The target is a redoxin domain protein from Gammaproteobacteria: MNLRTRVWIAAIGLITSAGVAHALTADEAPRAPEFFATQAEQWINSPPLSLQDLEGKVVLLEFWTFGCHNCVRSIPWVKAMQERYRDDGLRVIGVHTPEFSYERSASAVRDKVRELAIRHPVMLDNDYAYWNAMGNRYWPAFYLIDRRGRVRQAWAGEIRNGSTRGREIQHQLEAILAE

The starting design is a 70-residue minibinder: MKFKDLTPEQQKAVRAELKVAKKAFMKENDLTAEQQMFFGLYLYNALPELEVEDIIAKFPEILARVRAGQ

The site centres on the target's strand residues Tyr143 and Gln153 to Ala156, together with Val151, the stretch from Met134 to Tyr138, and a loop carrying Leu24 and Pro30. The binder meets it mainly with its second helix. Every structure and outcome here is computed, so the effects on binding are a model's predictions and have not been measured. Each change is made to the working design, the best one so far.

## Design 1: Glu34→Tyr

What happens when Glu34, an acid on the binder's second helix, becomes an aromatic tyrosine?

Result: The predicted effect is strongly negative. Glu34 lies against the target's Trp155 and forms a salt bridge with its Arg165. With tyrosine, the model cannot place the binder reliably, so the new contacts are unknown. Either the lost charge or the added ring could be responsible.

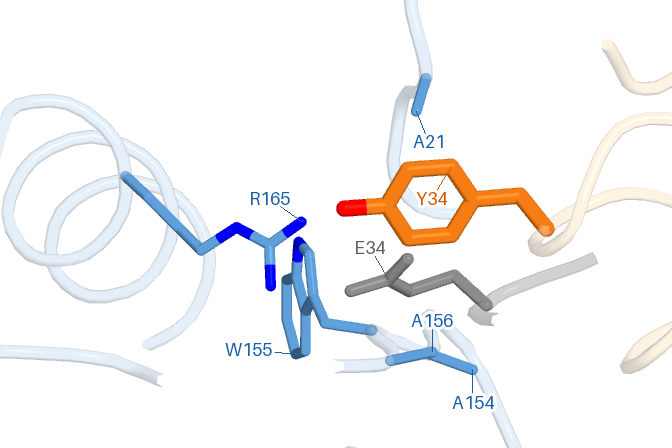
Glu34→Tyr near the target's Trp155 and Arg165, with the old side chain in gray, the new one in orange and target residues in blue. These views use one predicted model apiece and draw its polar contacts as dashes; a bond that most other predictions lack is treated as absent in the text.

## Design 2: Tyr44→Thr

Further along that helix, can a small threonine stand in for Tyr44?

Result: The predicted effect is neutral, and Tyr44 stays. The tyrosine rests on the target's Gly135, whereas threonine sits against Ala133 and hydrogen-bonds to its backbone. One modest contact seems to substitute for another.

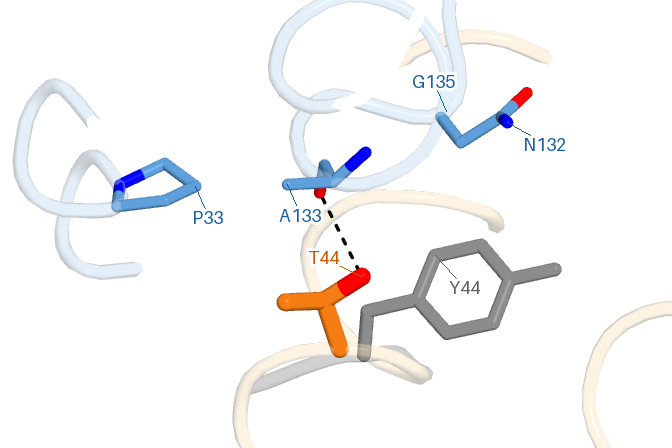
Tyr44→Thr beside the target's Ala133 and Gly135.

## Design 3: Glu34→Phe

How does phenylalanine, a ring without tyrosine's hydroxyl, fare in place of Glu34?

Result: It has a large negative predicted effect. The contacts with the target's Trp155 and Arg165 disappear, and the ring only grazes Gln153 and Ala154. Elsewhere, the binder's Met37 loses the target's Ala156, and its Tyr44 moves from Gly135 to Ala133. The rigid ring appears to unsettle the helix while offering little in return.

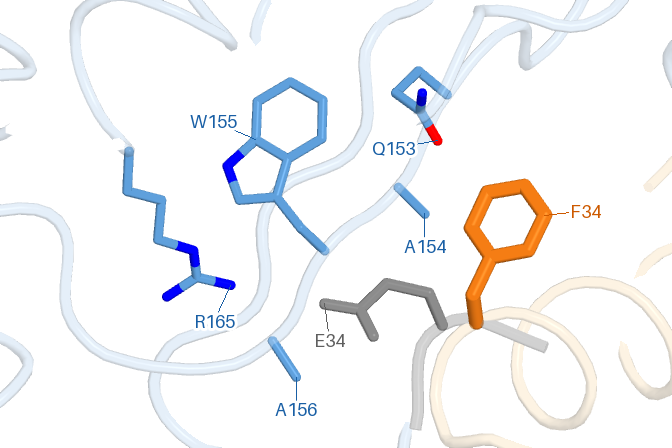
Glu34→Phe with the target's Gln153, Ala154, Trp155 and Arg165.

## Design 4: Tyr42→Lys

What if Tyr42, also on the second helix, becomes a flexible, positively charged lysine?

Result: The predicted effect is sharply negative. Tyrosine lies against the target's Pro30 and hydrogen-bonds to the backbone of Glu28, while lysine hardly reaches either. Aromatic rings stack well on proline, and this one probably also holds its hydroxyl in place for the bond. Lysine forms no salt bridge with Glu28 to compensate.

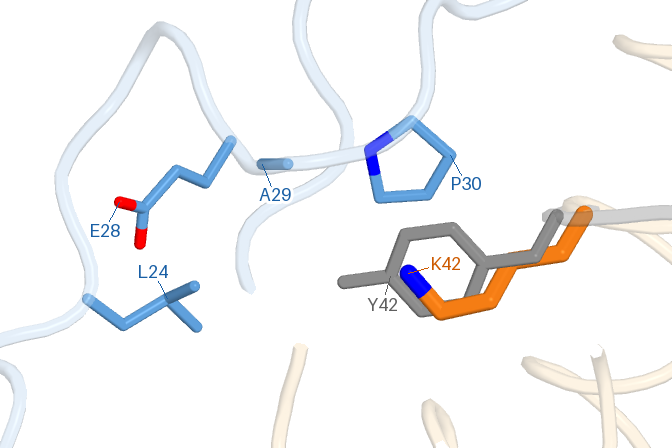
Tyr42→Lys next to the target's Glu28 and Pro30.

## Design 5: Met37→Trp

Methionine and tryptophan are both hydrophobic, so what follows when the larger one takes position 37 of the second helix?

Result: The predicted effect is negative, and by a wide margin. Met37 nestles among the target's Tyr138, Tyr143, Ala154, Trp155 and Ala156. Tryptophan yields no trustworthy arrangement of the complex. A likely reason is that methionine bends to fit a space that cannot hold a rigid double ring.

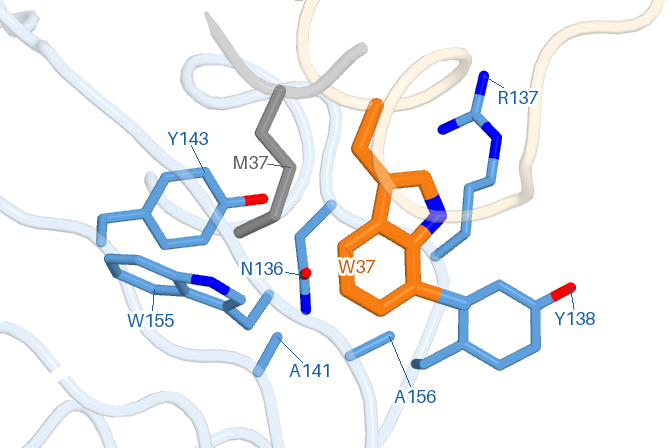
Met37→Trp among the target's Tyr138, Tyr143, Trp155 and Ala156.

## Design 6: Leu41→Tyr

One helical turn along, what does tyrosine do in place of Leu41?

Result: Here too the predicted effect is strongly negative. Leucine fits between the target's Pro30, Met134, Tyr143 and Val151, a largely nonpolar group. With tyrosine the binder's placement becomes uncertain, perhaps because the ring is too long or its hydroxyl would be buried without a partner.

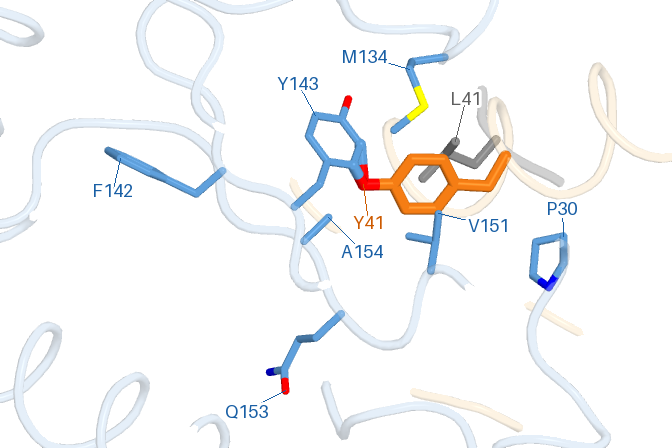
Leu41→Tyr with the target's Pro30, Met134, Tyr143 and Val151.

## Design 7: Leu6→Phe

Does it matter if Leu6, in a loop near the binder's N-terminus, grows into phenylalanine?

Result: It does, with a negative predicted effect. Neither residue keeps a steady hold on the target, although the binder sits differently afterwards. The contacts do not explain the loss, which might arise within the binder's own fold.

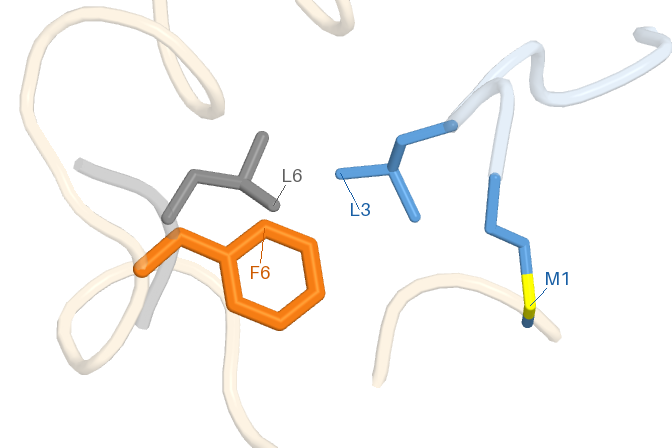
Leu6→Phe, shown with the target's Met1 and Leu3.

## Design 8: Ile55→Met

What comes of exchanging the branched Ile55, on the binder's third helix, for an unbranched methionine?

Result: The predicted effect is negligible, so Ile55 remains. Neither side chain makes consistent contact with the target, and the binder apparently accommodates either hydrophobic shape.

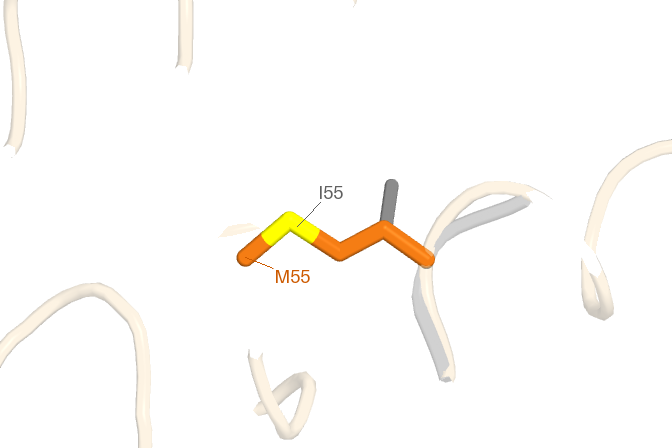
Ile55→Met, with the old binder laid onto the new pose and no target residue near enough to draw.

## Design 9: Asn45→Met

Back on the second helix, how does a longer, nonpolar methionine compare with Asn45?

Result: A large negative effect is predicted. Asparagine touches the target's Pro30 and hydrogen-bonds to the backbone of Arg31. Methionine keeps the Pro30 contact but loses the bond. This comparison alone cannot separate the missing bond from the cost of putting a longer, greasy chain beside polar backbone.

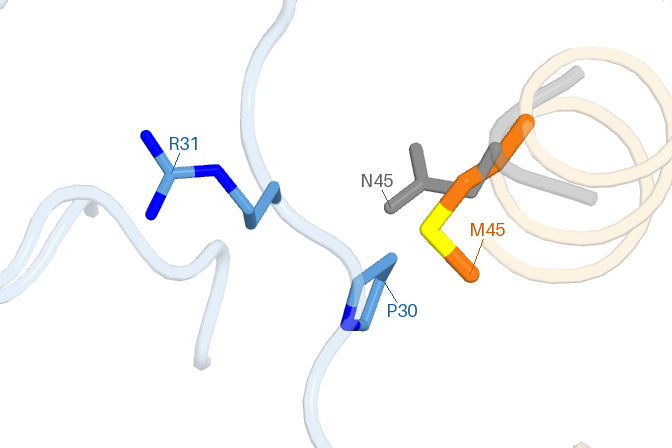
Asn45→Met beside the target's Pro30 and Arg31.

## Design 10: Glu34→Asp

Suppose position 34 keeps its negative charge but becomes one carbon shorter. What then?

Result: The predicted effect is negative, though milder than with the rings. Aspartate gives up the target's Trp155 and Arg165 and instead hydrogen-bonds to the backbone of Ala156, as the binder shifts. Negative charge alone is not enough, and reach seems to matter.

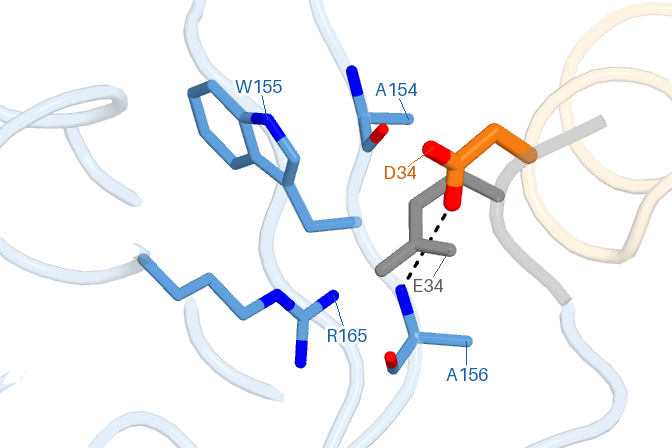
Glu34→Asp with the target's Trp155, Ala156 and Arg165.

## Design 11: Ala68→His

What does a histidine ring do in place of Ala68, near the end of the third helix?

Result: The predicted effect is neutral, and alanine is retained. Ala68 just brushes the target's His22, while histidine settles against Val20 and Ala21. Extra contact at this edge of the site appears to count for little.

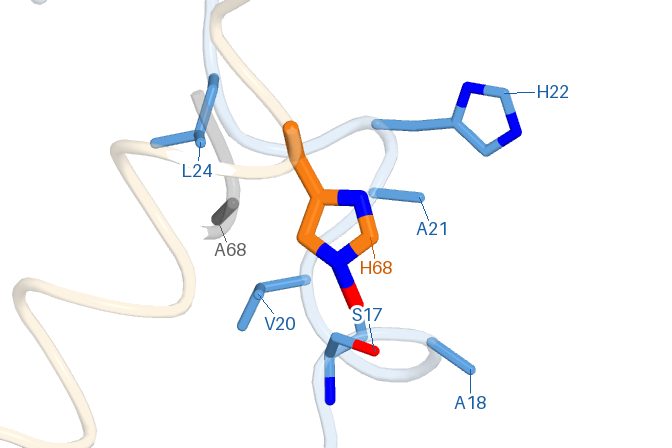
Ala68→His near the target's Val20, Ala21 and His22.

## Design 12: Glu53→Val

How does the design respond when Glu53, on the third helix, becomes a nonpolar valine?

Result: The predicted effect is negative. Neither residue engages the target steadily, yet the binder's Met37 loses its contact with the target's Ala156. Valine is less suited to helices than glutamate, so an indirect effect through the fold is plausible but unproven.

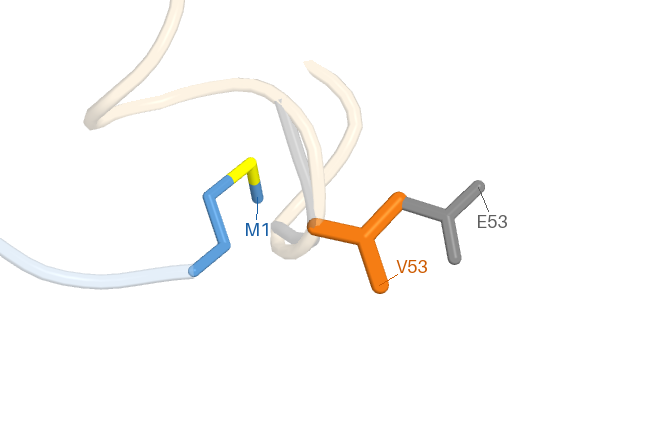
Glu53→Val with the target's Met1, the old binder laid onto the new pose.

## Design 13: Arg65→Lys

What about trading one positive side chain for another at position 65 of the third helix?

Result: The predicted effect is positive, and Lys65 enters the working design. Neither arginine nor lysine has a lasting contact with the target, so the contacts at this position leave the gain unexplained.

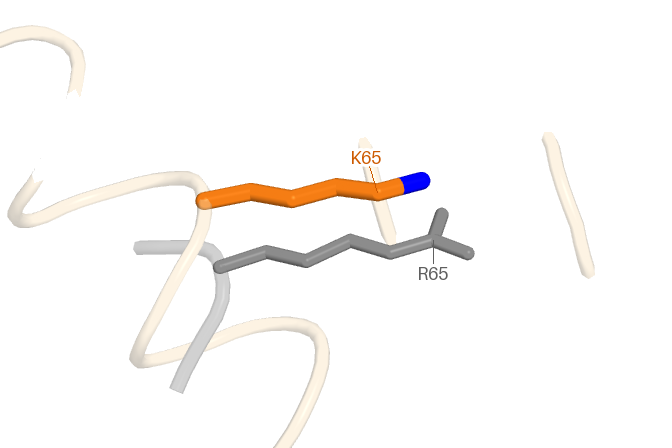
Arg65→Lys, with no target residue close enough to be shown.

## Design 14: Gly69→Ala

What happens when Gly69, at the end of the third helix, gains a methyl group?

Result: The predicted effect is essentially nil, and Gly69 stays. Glycine only skims the target's Leu24, whereas alanine rests against it, with the binder slightly or partly repositioned. As at position 68, closer contact on the periphery brings no clear benefit.

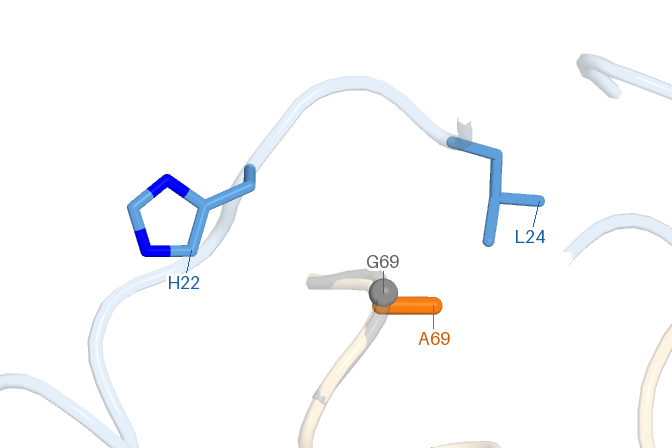
Gly69→Ala beside the target's His22 and Leu24.

## Design 15: Phe38→Val

Can a smaller hydrophobic residue, valine, do the job of Phe38 on the second helix?

Result: The predicted effect is heavily negative. The ring spans the target's Pro30, Val151, Gln153 and Ala154, but valine scarcely reaches Ala154. As the binder moves, its Met37 picks up the target's Ala141 and its Asn45 no longer leans on Arg31. Valine probably leaves empty a space that the ring fills.

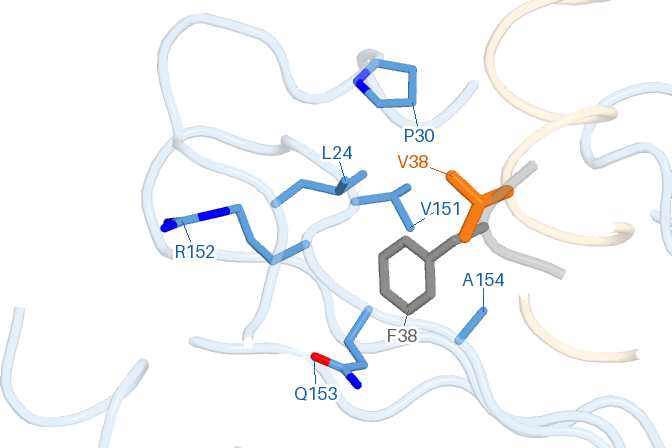
Phe38→Val with the target's Pro30, Val151, Gln153 and Ala154.

## Design 16: Asn45→Gly

What if Asn45 loses its side chain altogether?

Result: The predicted effect is neutral, so Asn45 is kept. Glycine gives up the contacts with the target's Pro30 and Arg31, including the backbone hydrogen bond. The binder also shifts, and its Glu34 loses a bond to the target's Ala156 backbone that is present in the current working design. Asparagine's bond therefore looks dispensable, which suggests that methionine's trouble comes from its bulk or greasiness.

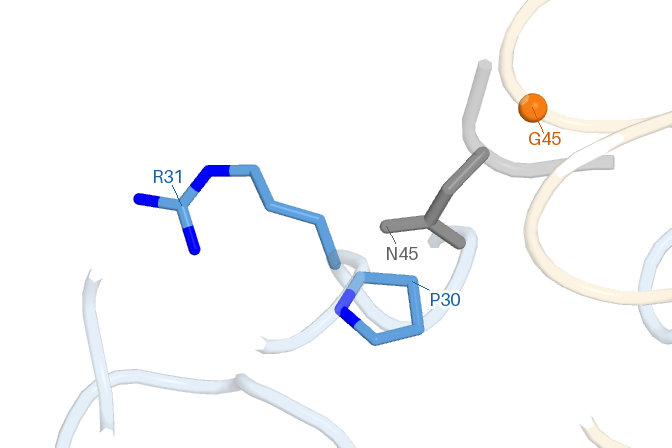
Asn45→Gly next to the target's Pro30 and Arg31.

## Design 17: Glu34→Arg

How does reversing the charge at position 34, with a long arginine, affect the design?

Result: The predicted effect is positive, and Arg34 joins Lys65 in the working design. Glutamate's links to the target's Trp155, Ala156 and Arg165 are gone. With the binder reseated, arginine lies along Ala21 and Gln153 and hydrogen-bonds to Gln153 and the His22 backbone.

The salt bridge is thus replaceable. Taken together, the variants suggest that position 34 suits a long, flexible side chain whose polar tip can reach a partner. Aspartate is short, and the aromatic rings are rigid.

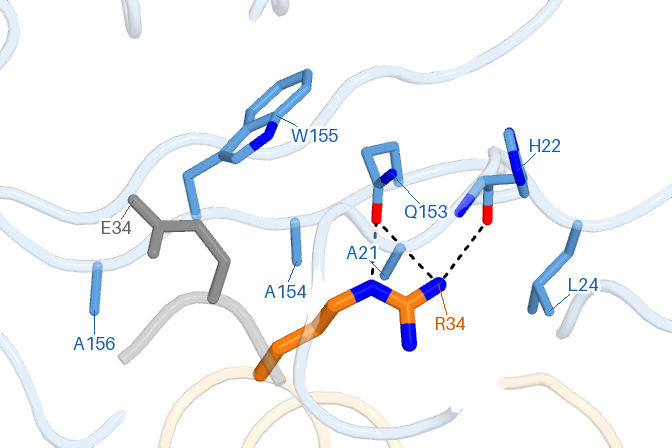
Glu34→Arg with the target's Ala21, His22, Gln153 and Trp155.

## Design 18: Phe38→Val with Arg34

Now that arginine occupies position 34, how does valine fare at position 38?

Result: Once more, the predicted effect is strongly negative. In the working design, Phe38 touches the target's Leu24, Pro30, Val151, Gln153 and Ala154. With valine, the model finds no dependable placement for the binder. The ring appears necessary whether position 34 holds glutamate or arginine.

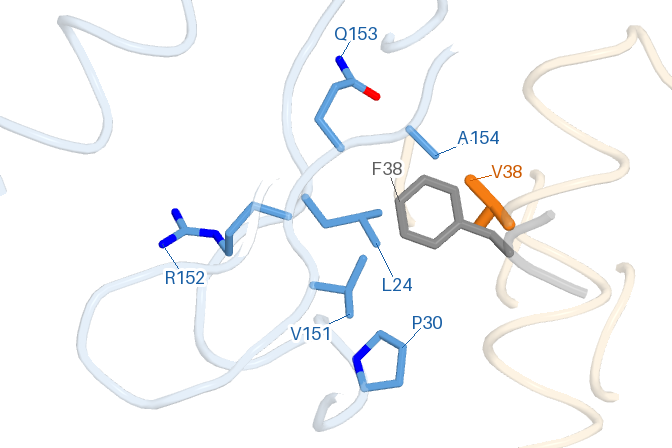
Phe38→Val in the Arg34 design, with the target's Leu24, Pro30, Val151, Gln153 and Ala154.

## The best design overall

Design 17 is the best, carrying Arg65→Lys and Glu34→Arg. Its predicted binding is far better than that of the start, and its interface is modelled with confidence.

Its sequence is: MKFKDLTPEQQKAVRAELKVAKKAFMKENDLTARQQMFFGLYLYNALPELEVEDIIAKFPEILAKVRAGQ

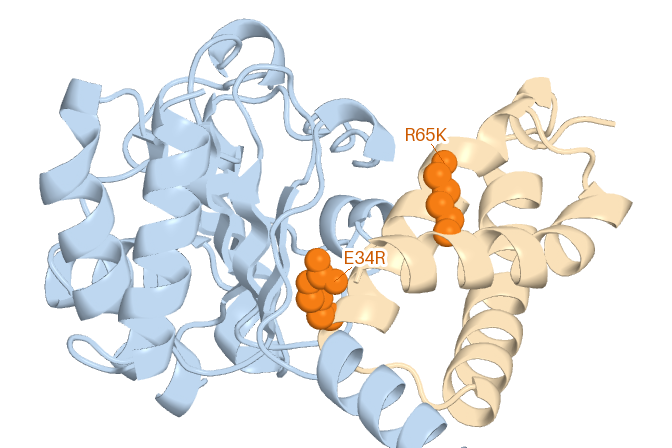
The final complex, with the target in pale blue, the binder in pale orange and the side chains that differ from the start as orange spheres.

## What this target wants

The predictions favor a binder whose second helix presents closely fitted hydrophobic side chains. That means a flexible Met37 between the target's Tyr138 and Trp155, an aromatic Phe38 reaching from Pro30 to Ala154, and a compact Leu41 against Met134 and Tyr143. Tyr42 adds a ring on the target's Pro30 and a bond to the Glu28 backbone. At position 34 they favor a long, polar side chain, with arginine the best of those tried. The binder's Gln36 hydrogen-bonds to the target's Arg137 and Tyr138, but its contribution is untested.

Binder position 44 accepts threonine, position 45 accepts glycine, and added contact at 68 or 69 makes little predicted difference. Away from the interface, Lys65 is favored for reasons that remain unclear, while Phe6 and Val53 are disfavored. Above all, the predictions argue against large rings at 37 or 41, aromatic side chains at 34, shrinking Phe38 to valine, replacing Tyr42 with lysine, and placing a long nonpolar chain at 45.